# Editing a minibinder against a DUF1643 protein

The target, a DUF1643 domain-containing protein from Opitutaceae: MENPCTFSPDRRHRYSLVHRWNPLFGDRLILWIGLNPSTADEQQLDPTLTRIRSFSQREGFDGFWMANLFALRTPYPKEMMADPDPVGPGNDASLLEAADRCERIVAAWGAGGDFQGRATAVAKLFAGRELWCLGTTQDGQPRHPLYVAAKAPLVRWLSPLQVQP

The starting design, an 85-residue minibinder: QTIDFDEFFKFVRLALPFFDFSYSEFTEDHMEGLWEEYKDSGGYLSYEDFEEAMYNFIQALLDGDEELLDEAVDLLEKIIDFVFR

Folding the sequences together gives this model.
């Protein structure tokens, strides 16, 4: 089964990827917000999304919606940081749609989320919504799924970023 | 008891040739990401957190392949001993 995606017209930005493993019997989705997409697409998951699938299945969901702080497709964060538009013009709208269609929202973008103030901007975009994470770095950023234990619990994330003006 | 970025990066440079062939995501960029998530405010990483972070990362990359995981864990331990002990 393919992973429905939303791309910019030139496919340089991926705004969403949806992966389902129980499509005939359930439609409970969990939203994960990473830093930026790598090479996963309609045909295949990458290691990050494979890990996200495992966490999502553990929590009893039927699929995940993958979104990112920056929608630019690159496996190299330094390439993202050098691009003139790493966020993508459709990304905020796509994030809001995902939040409306998913039962739970997990922040998982790692220590790099403060680049260009993007983590703060997205936290403000989701003001009033309940956020979760796999734990936090010393600086309070939500941990990347590849860097935590397989048993890491999802916990409420009371982000200081959501309370800042 | 702790390691700094230079010691961490020395480990990464020594480890990449042993892992990169079999694990496309075991890259310097991911190791820098791991460092930034685990380092303390002074720029150090406790040895315990370093070992835990490395095991968690390798385990995540090899999800479901116990034979490759056992090999990778054994290799990780050997490289750690060579570099730090």
């Amino acid at each position: 089964m393919e992973n429905p995606c939303t791309f910019s017209p030139d496919r340089r930005h991926r705004y969403s990827l949806v992966h389902r493993w129980n499509p005939l019997f359930g439609d409970r989705l969990i939203l994960w917000i990473g830093l930026n997409p790598s090479t996963a697409d309609e045909q295949q998951l990458d290691p990050t999304l494979t890990r996200i699938r495992s966490f999502s299945q553990r929590e009893g969901f039927d699929g995940f919606w993958m979104a990112n702080l920056f929608a630019l497709r690159t496996p190299y964060p330094k390439e993202m940081m050098a691009d003139p538009d790493p966020v993508g013009p459709g990304n905020d709208a796509s994030l809001l749609e995902a939040a409306d269609r998913c039962e739970r929202i997990v922040a998982a973008w790692g220590a790099g989320g403060d680049f260009q103030g993007r983590a703060t901007a997205v936290a403000k975009l989701f003001a009033g919504r309940e956020l979760w994470c796999l734990g936090t770095t010393q600086d309070g950023q939500p941990r990347h799924p590849l860097y935590v234990a397989a048993k890491a619990p999802l916990v409420r994330w009371l982000s200081p970023l959501q309370v800042q003006p | 008891q702790t390691i700094d970025f230079d010691e961490f990066f020395k480990f990464v440079r020594l480890a990449l040739p042993f892992f990169d062939f079999s694990y496309s995501e075991f890259t310097e960029d991911h190791m820098e990401g791991l460092w930034e998530e685990y380092k303390d405010s002074g720029g150090y990483l406790s040895y315990e957190d370093f070992e835990e972070a490395m095991y968690n990362f390798i385990q995540a990359l090899l999800d479901g392949d116990e034979e490759l995981l056992d090999e990778a864990v054994d290799l990780l331990e050997k490289i750690i001993d060579f570099v730090f002990r």

The site on the target combined helices and loops. One stretch, from Arg143 to Ala149, offered the hydrophobic side chains of Leu146, Tyr147 and Val148, along with backbone groups available for hydrogen bonding. Around it lay Ala111, Thr137 and Gln138, a helix bearing Pro47, Arg51 and Ser54, and a patch formed by Tyr76 and Pro77. The binder met this surface mainly with its second and third helices.

All the structures and changes in binding that follow came from computation, not from experiment. Each step edited the running best, initially the starting design, and was compared with it.

## Step 1: E36P and D40P

The first pair of edits, E36P and D40P, was predicted to be severely damaging. The binder's Glu36, in helix 2, had only grazed the target's Ala111, and its loop residue Asp40 had only grazed Gln138. With the prolines in place, the binder could not be positioned reliably. Little direct contact was at stake, so the backbone is a likelier explanation: proline cannot donate a helical hydrogen bond, and it restricts the shapes a loop can take.

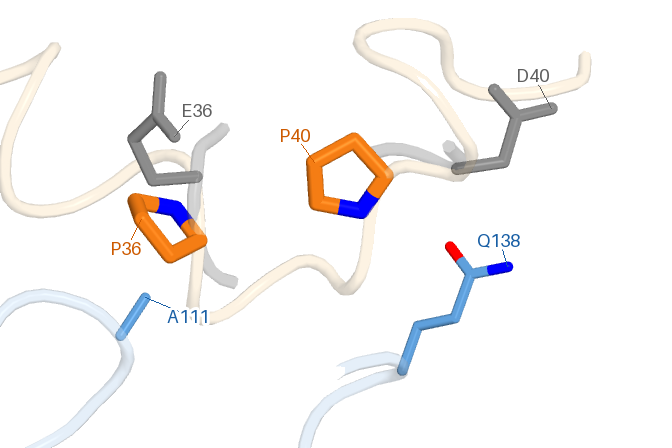
E36P and D40P are laid onto the earlier pose near the target's Ala111 and Gln138, with old side chains gray, new ones orange and target residues blue. These views use one predicted model apiece and draw its polar contacts as dashes; the text counts only contacts that most of the models share.

## Step 2: E37K and Y38L

With E37K and Y38L, the modelled interface deteriorated sharply. In binder helix 2, Glu37 had rested against the target's Gly110, Ala111, Thr137 and Tyr147 and hydrogen-bonded to the backbone of His144. Its neighbour Tyr38 had leaned on the target's Arg143 and bonded to the backbone of Tyr147. The variant had no dependable binding geometry. Lysine reverses the charge and leucine lacks a hydroxyl, so both polar attachments may have been lost.

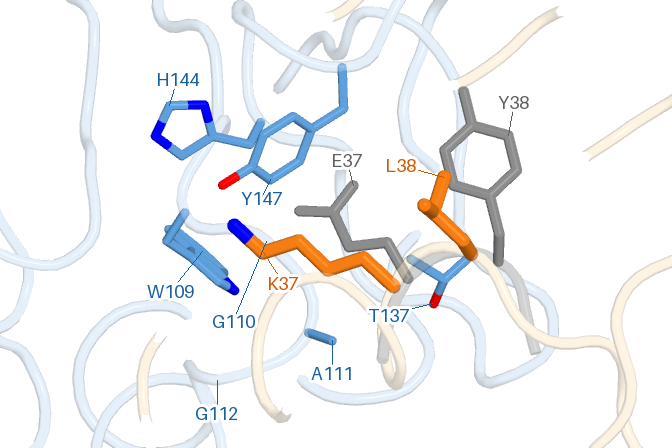
E37K and Y38L are overlaid on the earlier pose, with the target's Ala111, Thr137, His144 and Tyr147.

## Step 3: L34W and F57W

Two tryptophans, L34W and F57W, were expected to hurt badly. The binder's Leu34, from helix 2, and Phe57, from helix 3, had both touched the target's Tyr147, with Phe57 also reaching Leu146. No convincing complex emerged afterwards. Tryptophan keeps the hydrophobic character, but two larger side chains converging on one tyrosine may not have fitted.

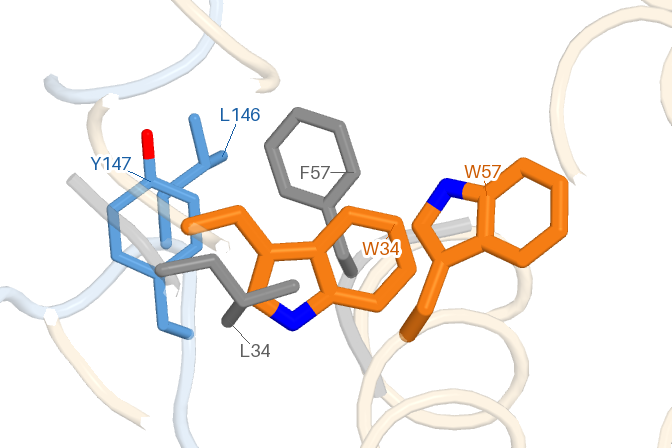
L34W and F57W are shown with the target's Leu146 and Tyr147.

## Step 4: E37N and Y38N

E37N together with Y38N was predicted to weaken binding. The binder's Glu37 and Tyr38 had reached the target backbone at His144 and Tyr147, whereas the asparagine variant's placement was uncertain. Asparagine can form hydrogen bonds, but it is shorter than either original and has neither a charge nor a ring. Polarity alone was apparently not enough for this pair.

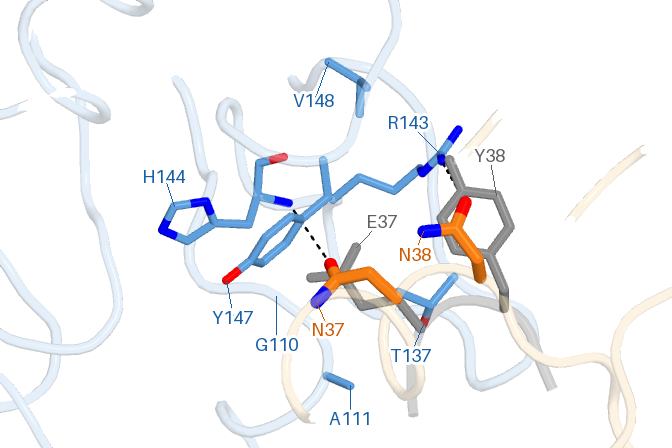
E37N and Y38N appear among the target's Thr137, Arg143, His144 and Tyr147.

## Step 5: E25L and K39S

The modelled interaction got weaker with E25L and K39S. Glu25, in binder helix 2, had lain against the target's Pro47, while the binder's loop residue Lys39 had just brushed Gln138. The edited binder found no trustworthy position. Leucine would seem a reasonable partner for a proline ring, and the old contacts do not explain this result.

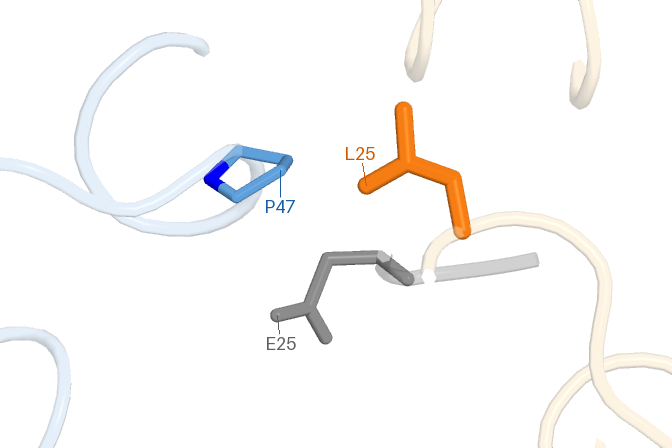
E25L is shown beside the target's Pro47.

## Step 6: E37M and A60F

Combining E37M with A60F was predicted to weaken binding greatly. The binder's Glu37 had bonded to the backbone of the target's His144, and Ala60, in binder helix 3, had sat against Arg51 and Leu146. How the variant would dock was unresolved. Methionine has length but no carboxylate, and phenylalanine needs far more room than alanine, so either edit could have been responsible.

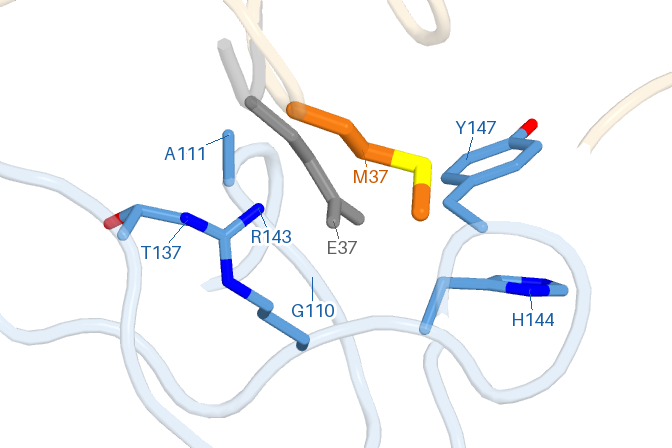
E37M is placed on the earlier pose near the target's Ala111, Thr137, Arg143, His144 and Tyr147.

## Step 7: E36I and N56R

E36I and N56R made the modelled interface deteriorate markedly. The binder's Glu36 had made only glancing contact with the target's Ala111, but Asn56, in helix 3, had nestled against Val148 and Ala149. The variant yielded no reliable arrangement. A long, charged arginine may suit that close approach poorly, although isoleucine, which favors helices less than glutamate, could also have contributed.

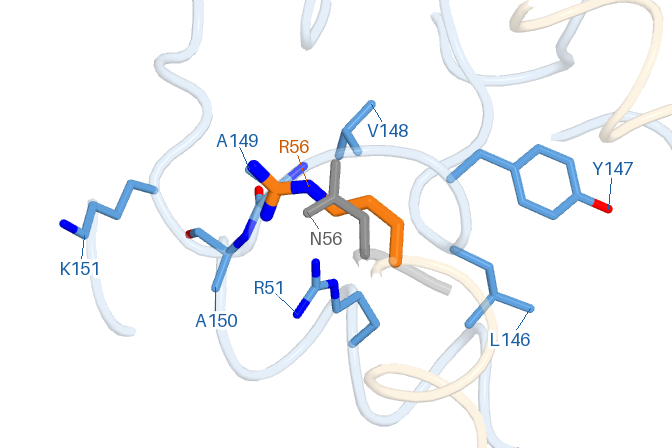
N56R is superimposed on the earlier pose, with the target's Arg51 and the stretch from Leu146 to Lys151.

## Step 8: L34M and N56D

The pair L34M and N56D was expected to hurt considerably. Before, the binder's Leu34 had met the target's Tyr147, and Asn56 had met Val148 and Ala149; afterwards the binding mode was unclear. Methionine is more flexible than leucine, and aspartate brings a charge to a nonpolar patch. Together with step 7, this hinted that position 56 preferred a neutral side chain, though neither step isolated it.

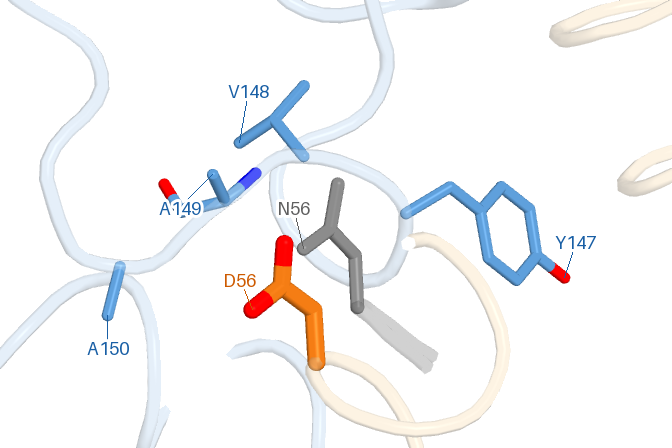
N56D is drawn with the target's Tyr147, Val148, Ala149 and Ala150.

## Step 9: L34V and F57N

L34V with F57N was predicted to be damaging. The binder's Leu34 and Phe57 had jointly covered the target's Tyr147, and without them no well-defined complex formed in the model. Where step 3 enlarged both side chains, this step shrank both and made one polar, probably leaving too little hydrophobic surface for the target's Leu146 and Tyr147.

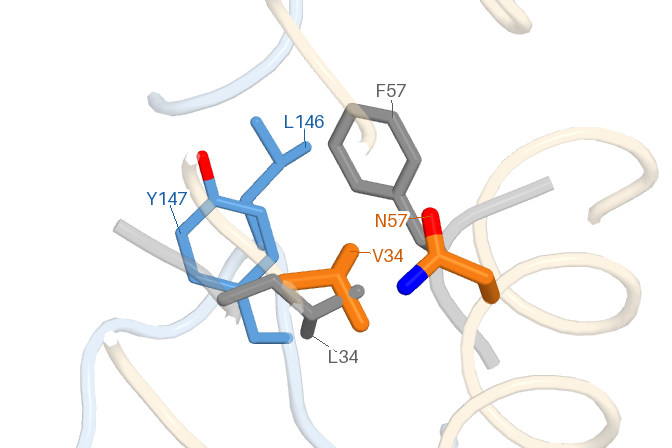
L34V and F57N are shown next to the target's Leu146 and Tyr147.

## Step 10: F57A

On its own, F57A made the modelled interaction much weaker. The binder's Phe57 ring had lain against the target's Leu146 and Tyr147, and with only a methyl group there, the binder's position became doubtful. This single edit showed that the phenylalanine mattered to the prediction. Since tryptophan and asparagine had also fared poorly, albeit in pairs, a hydrophobic ring of about this size seemed the best fit.

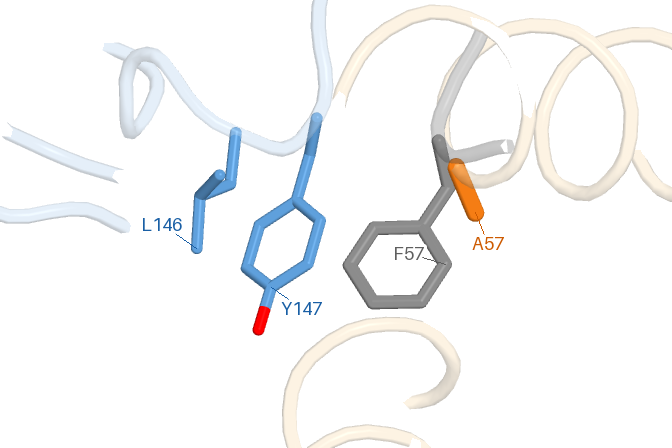
F57A is shown facing the target's Leu146 and Tyr147.

## Step 11: E32W and S41K

With E32W and S41K, the modelled interface improved. Glu32, in binder helix 2, had formed a salt bridge with the target's Lys78, whereas Trp32 kept no consistent target contact. In the binder's loop, Ser41 had hardly reached the target's Gln138, but Lys41 hydrogen-bonded to it through its own backbone. The salt bridge was evidently dispensable in this combination, and the loop may have settled more favorably, though neither edit can take the credit alone. Both were carried into the new running best.

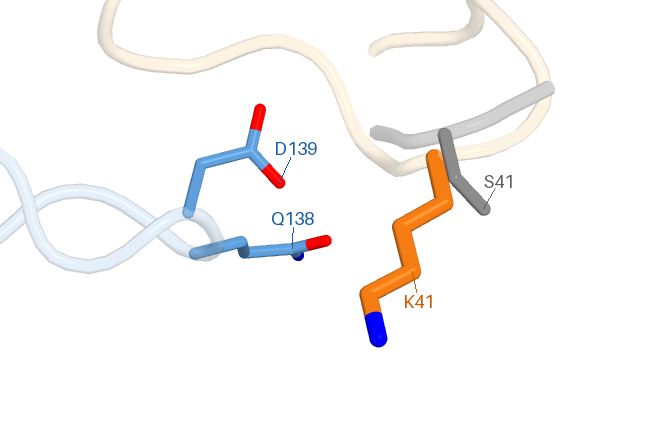
S41K is drawn near the target's Gln138 and Asp139.

## Step 12: H30N

H30N was predicted to weaken binding. In binder helix 2, His30 had engaged the target's Tyr147 through a backbone hydrogen bond, a side-chain hydrogen bond and packing. Asn30 retained only the backbone bond. The smaller amide presumably could not replace the surface and reach of the imidazole ring.

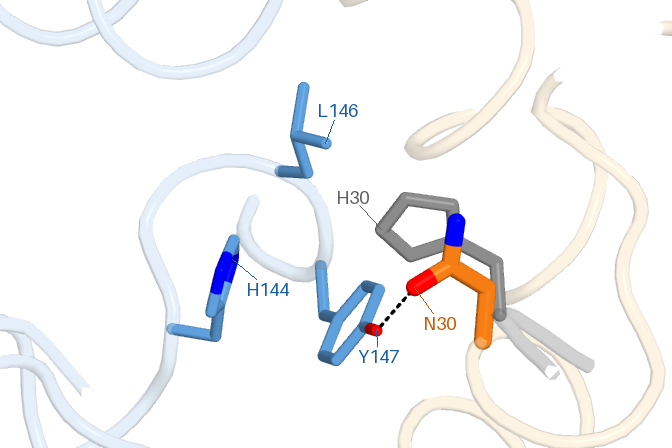
H30N appears with the target's His144, Leu146 and Tyr147.

## Step 13: G33V and L34S

G33V and L34S together were expected to hurt a great deal. The binder's Gly33 had skimmed the target's Tyr147, and Leu34 had pressed against it. The variant could not be placed with any certainty. Serine removes most of leucine's hydrophobic surface, while the branched valine is an awkward residue in a helix, and either might have disturbed the seat for the tyrosine.

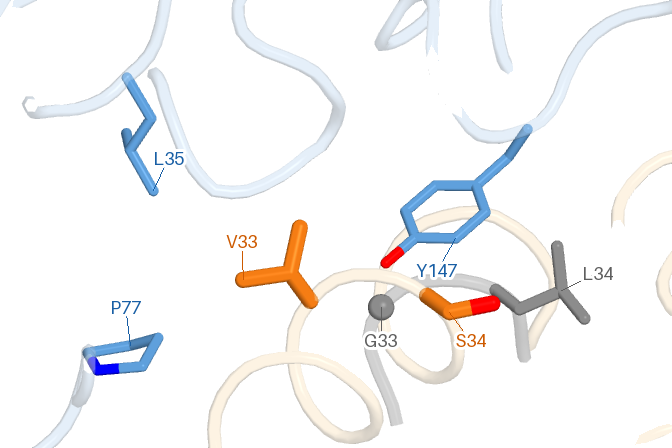
G33V and L34S are shown with the target's Leu35, Pro77 and Tyr147.

## Step 14: L34F and K41E

The modelled interaction became far weaker with L34F and K41E. The binder's Leu34 had contacted the target's Tyr147, and the Lys41 backbone had bonded to Gln138; the variant gave no credible docking. Glutamate has the same backbone groups as lysine, but its charge might be unwelcome near the target's Asp139. Meanwhile, larger, smaller and similarly sized replacements for Leu34 had all fared poorly, suggesting a need for leucine's shape, although each came with a second edit.

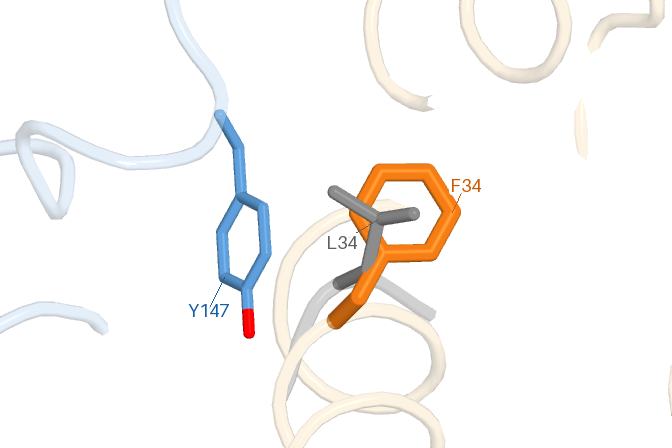
L34F is shown beside the target's Tyr147.

## Step 15: L61I and D63E

L61I and D63E were predicted to be advantageous. At the end of binder helix 3, Leu61 had only grazed the target's Pro47 and Leu146, whereas Ile61 packed against Leu146. In the following loop, Asp63 had brushed the target's Ser54, and Glu63 formed a salt bridge with Arg51. The binder's Lys41 also gained packing against Gln138. Different branching and one extra methylene plausibly refined the fit while preserving the chemistry. The pair joined the running best, their separate contributions unknown.

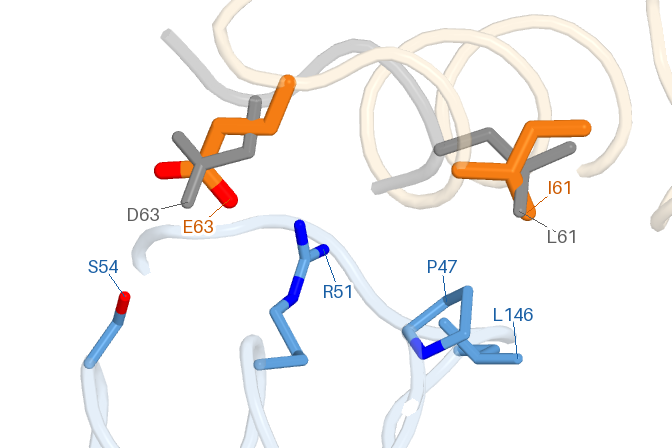
L61I and D63E are drawn with the target's Pro47, Arg51, Ser54 and Leu146.

## Step 16: G33E

G33E was predicted to be tolerated, leaving binding about the same. The binder's Gly33 had scarcely met the target's Tyr147, while Glu33 both hydrogen-bonded to it and lay against it. The binder's Glu37 also gained a bond to the backbone of Ala111. However, Glu37 stopped packing against Arg143, and the binder's His30 lost its side-chain bond and packing with Tyr147. The gains and losses seemed to cancel, and the edit was not carried forward.

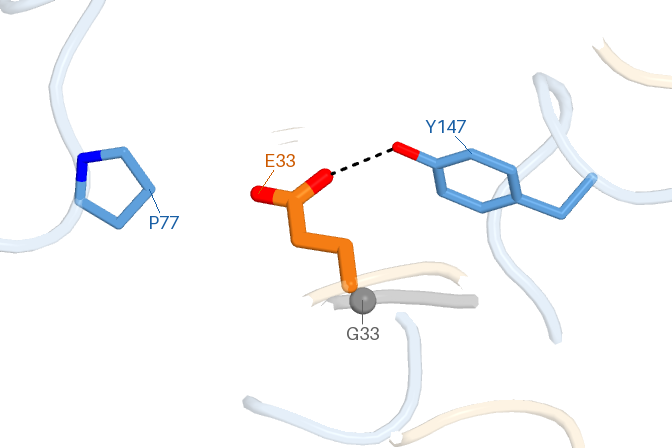
G33E appears near the target's Pro77 and Tyr147.

## Step 17: D29V

D29V was predicted to strengthen binding substantially. In binder helix 2, Asp29 had rested on the target's Pro77, whereas Val29 rested on Tyr76. Nearby, the binder's Glu25 left Pro47 and hydrogen-bonded to Tyr76, and Phe26 gained packing against the target's Pro47 and Leu146. The binder's His30 gave up its side-chain bond and packing with Tyr147. Replacing a charge with a small hydrophobic group probably suited these rings and let this part of the helix reseat. The edit entered the running best.

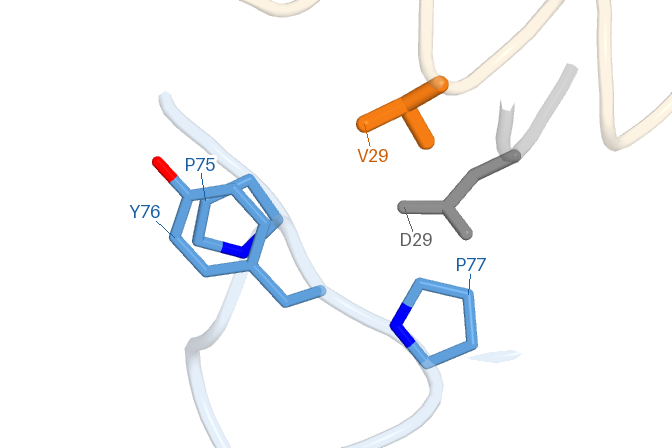
D29V is shown with the target's Pro75, Tyr76 and Pro77.

## The final design and what the target wants

The best design overall carried D29V, E32W, S41K, L61I and D63E: QTIDFDEFFKFVRLALPFFDFSYSEFTEVHMWGLWEEYKDKGGYLSYEDFEEAMYNFIQAILEGDEELLDEAVDLLEKIIDFVFR

Its modelled interface was well defined, and its predicted binding was much stronger than that of the starting design.

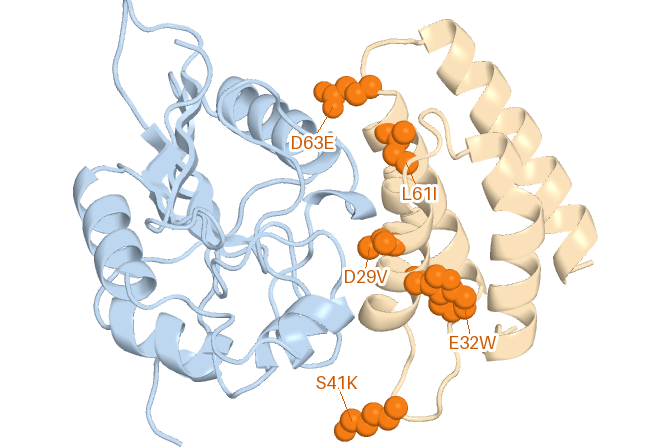
The final complex shows the target in pale blue and the binder in pale orange, with side chains that differ from the start as orange spheres.

Above all, the predictions favored a close fit around the target's Leu146 and Tyr147. The binder supplied it with a phenylalanine at 57, a leucine at 34 and a histidine at 30, whose ring ended up against Leu146. Polar groups secured the same stretch: the binder's Glu37 bonded to the His144 backbone and formed a salt bridge with Arg143, while Tyr38 and the neutral Asn56 bonded to the Tyr147 backbone. Of these binder positions, only 30 and 57 were tested by single edits.

At one edge, the predictions favored a small hydrophobic residue at binder position 29 against the target's Tyr76, accompanied by Glu25 on the same tyrosine and Phe26 on Asp46, Pro47 and Leu146. At another, they accommodated a glutamate at 63, which finally bonded to Ser54 rather than Arg51. The binder's Trp32, Lys41 and Ile61 were not among the main final contacts, so their roles were less certain.

The predictions argued against prolines in and just after helix 2, against resizing the side chains that held the target's Tyr147, against removing the carboxylate at binder position 37, and against adding a charge at 56. They favored preserving that centre and refining the fit around its edges.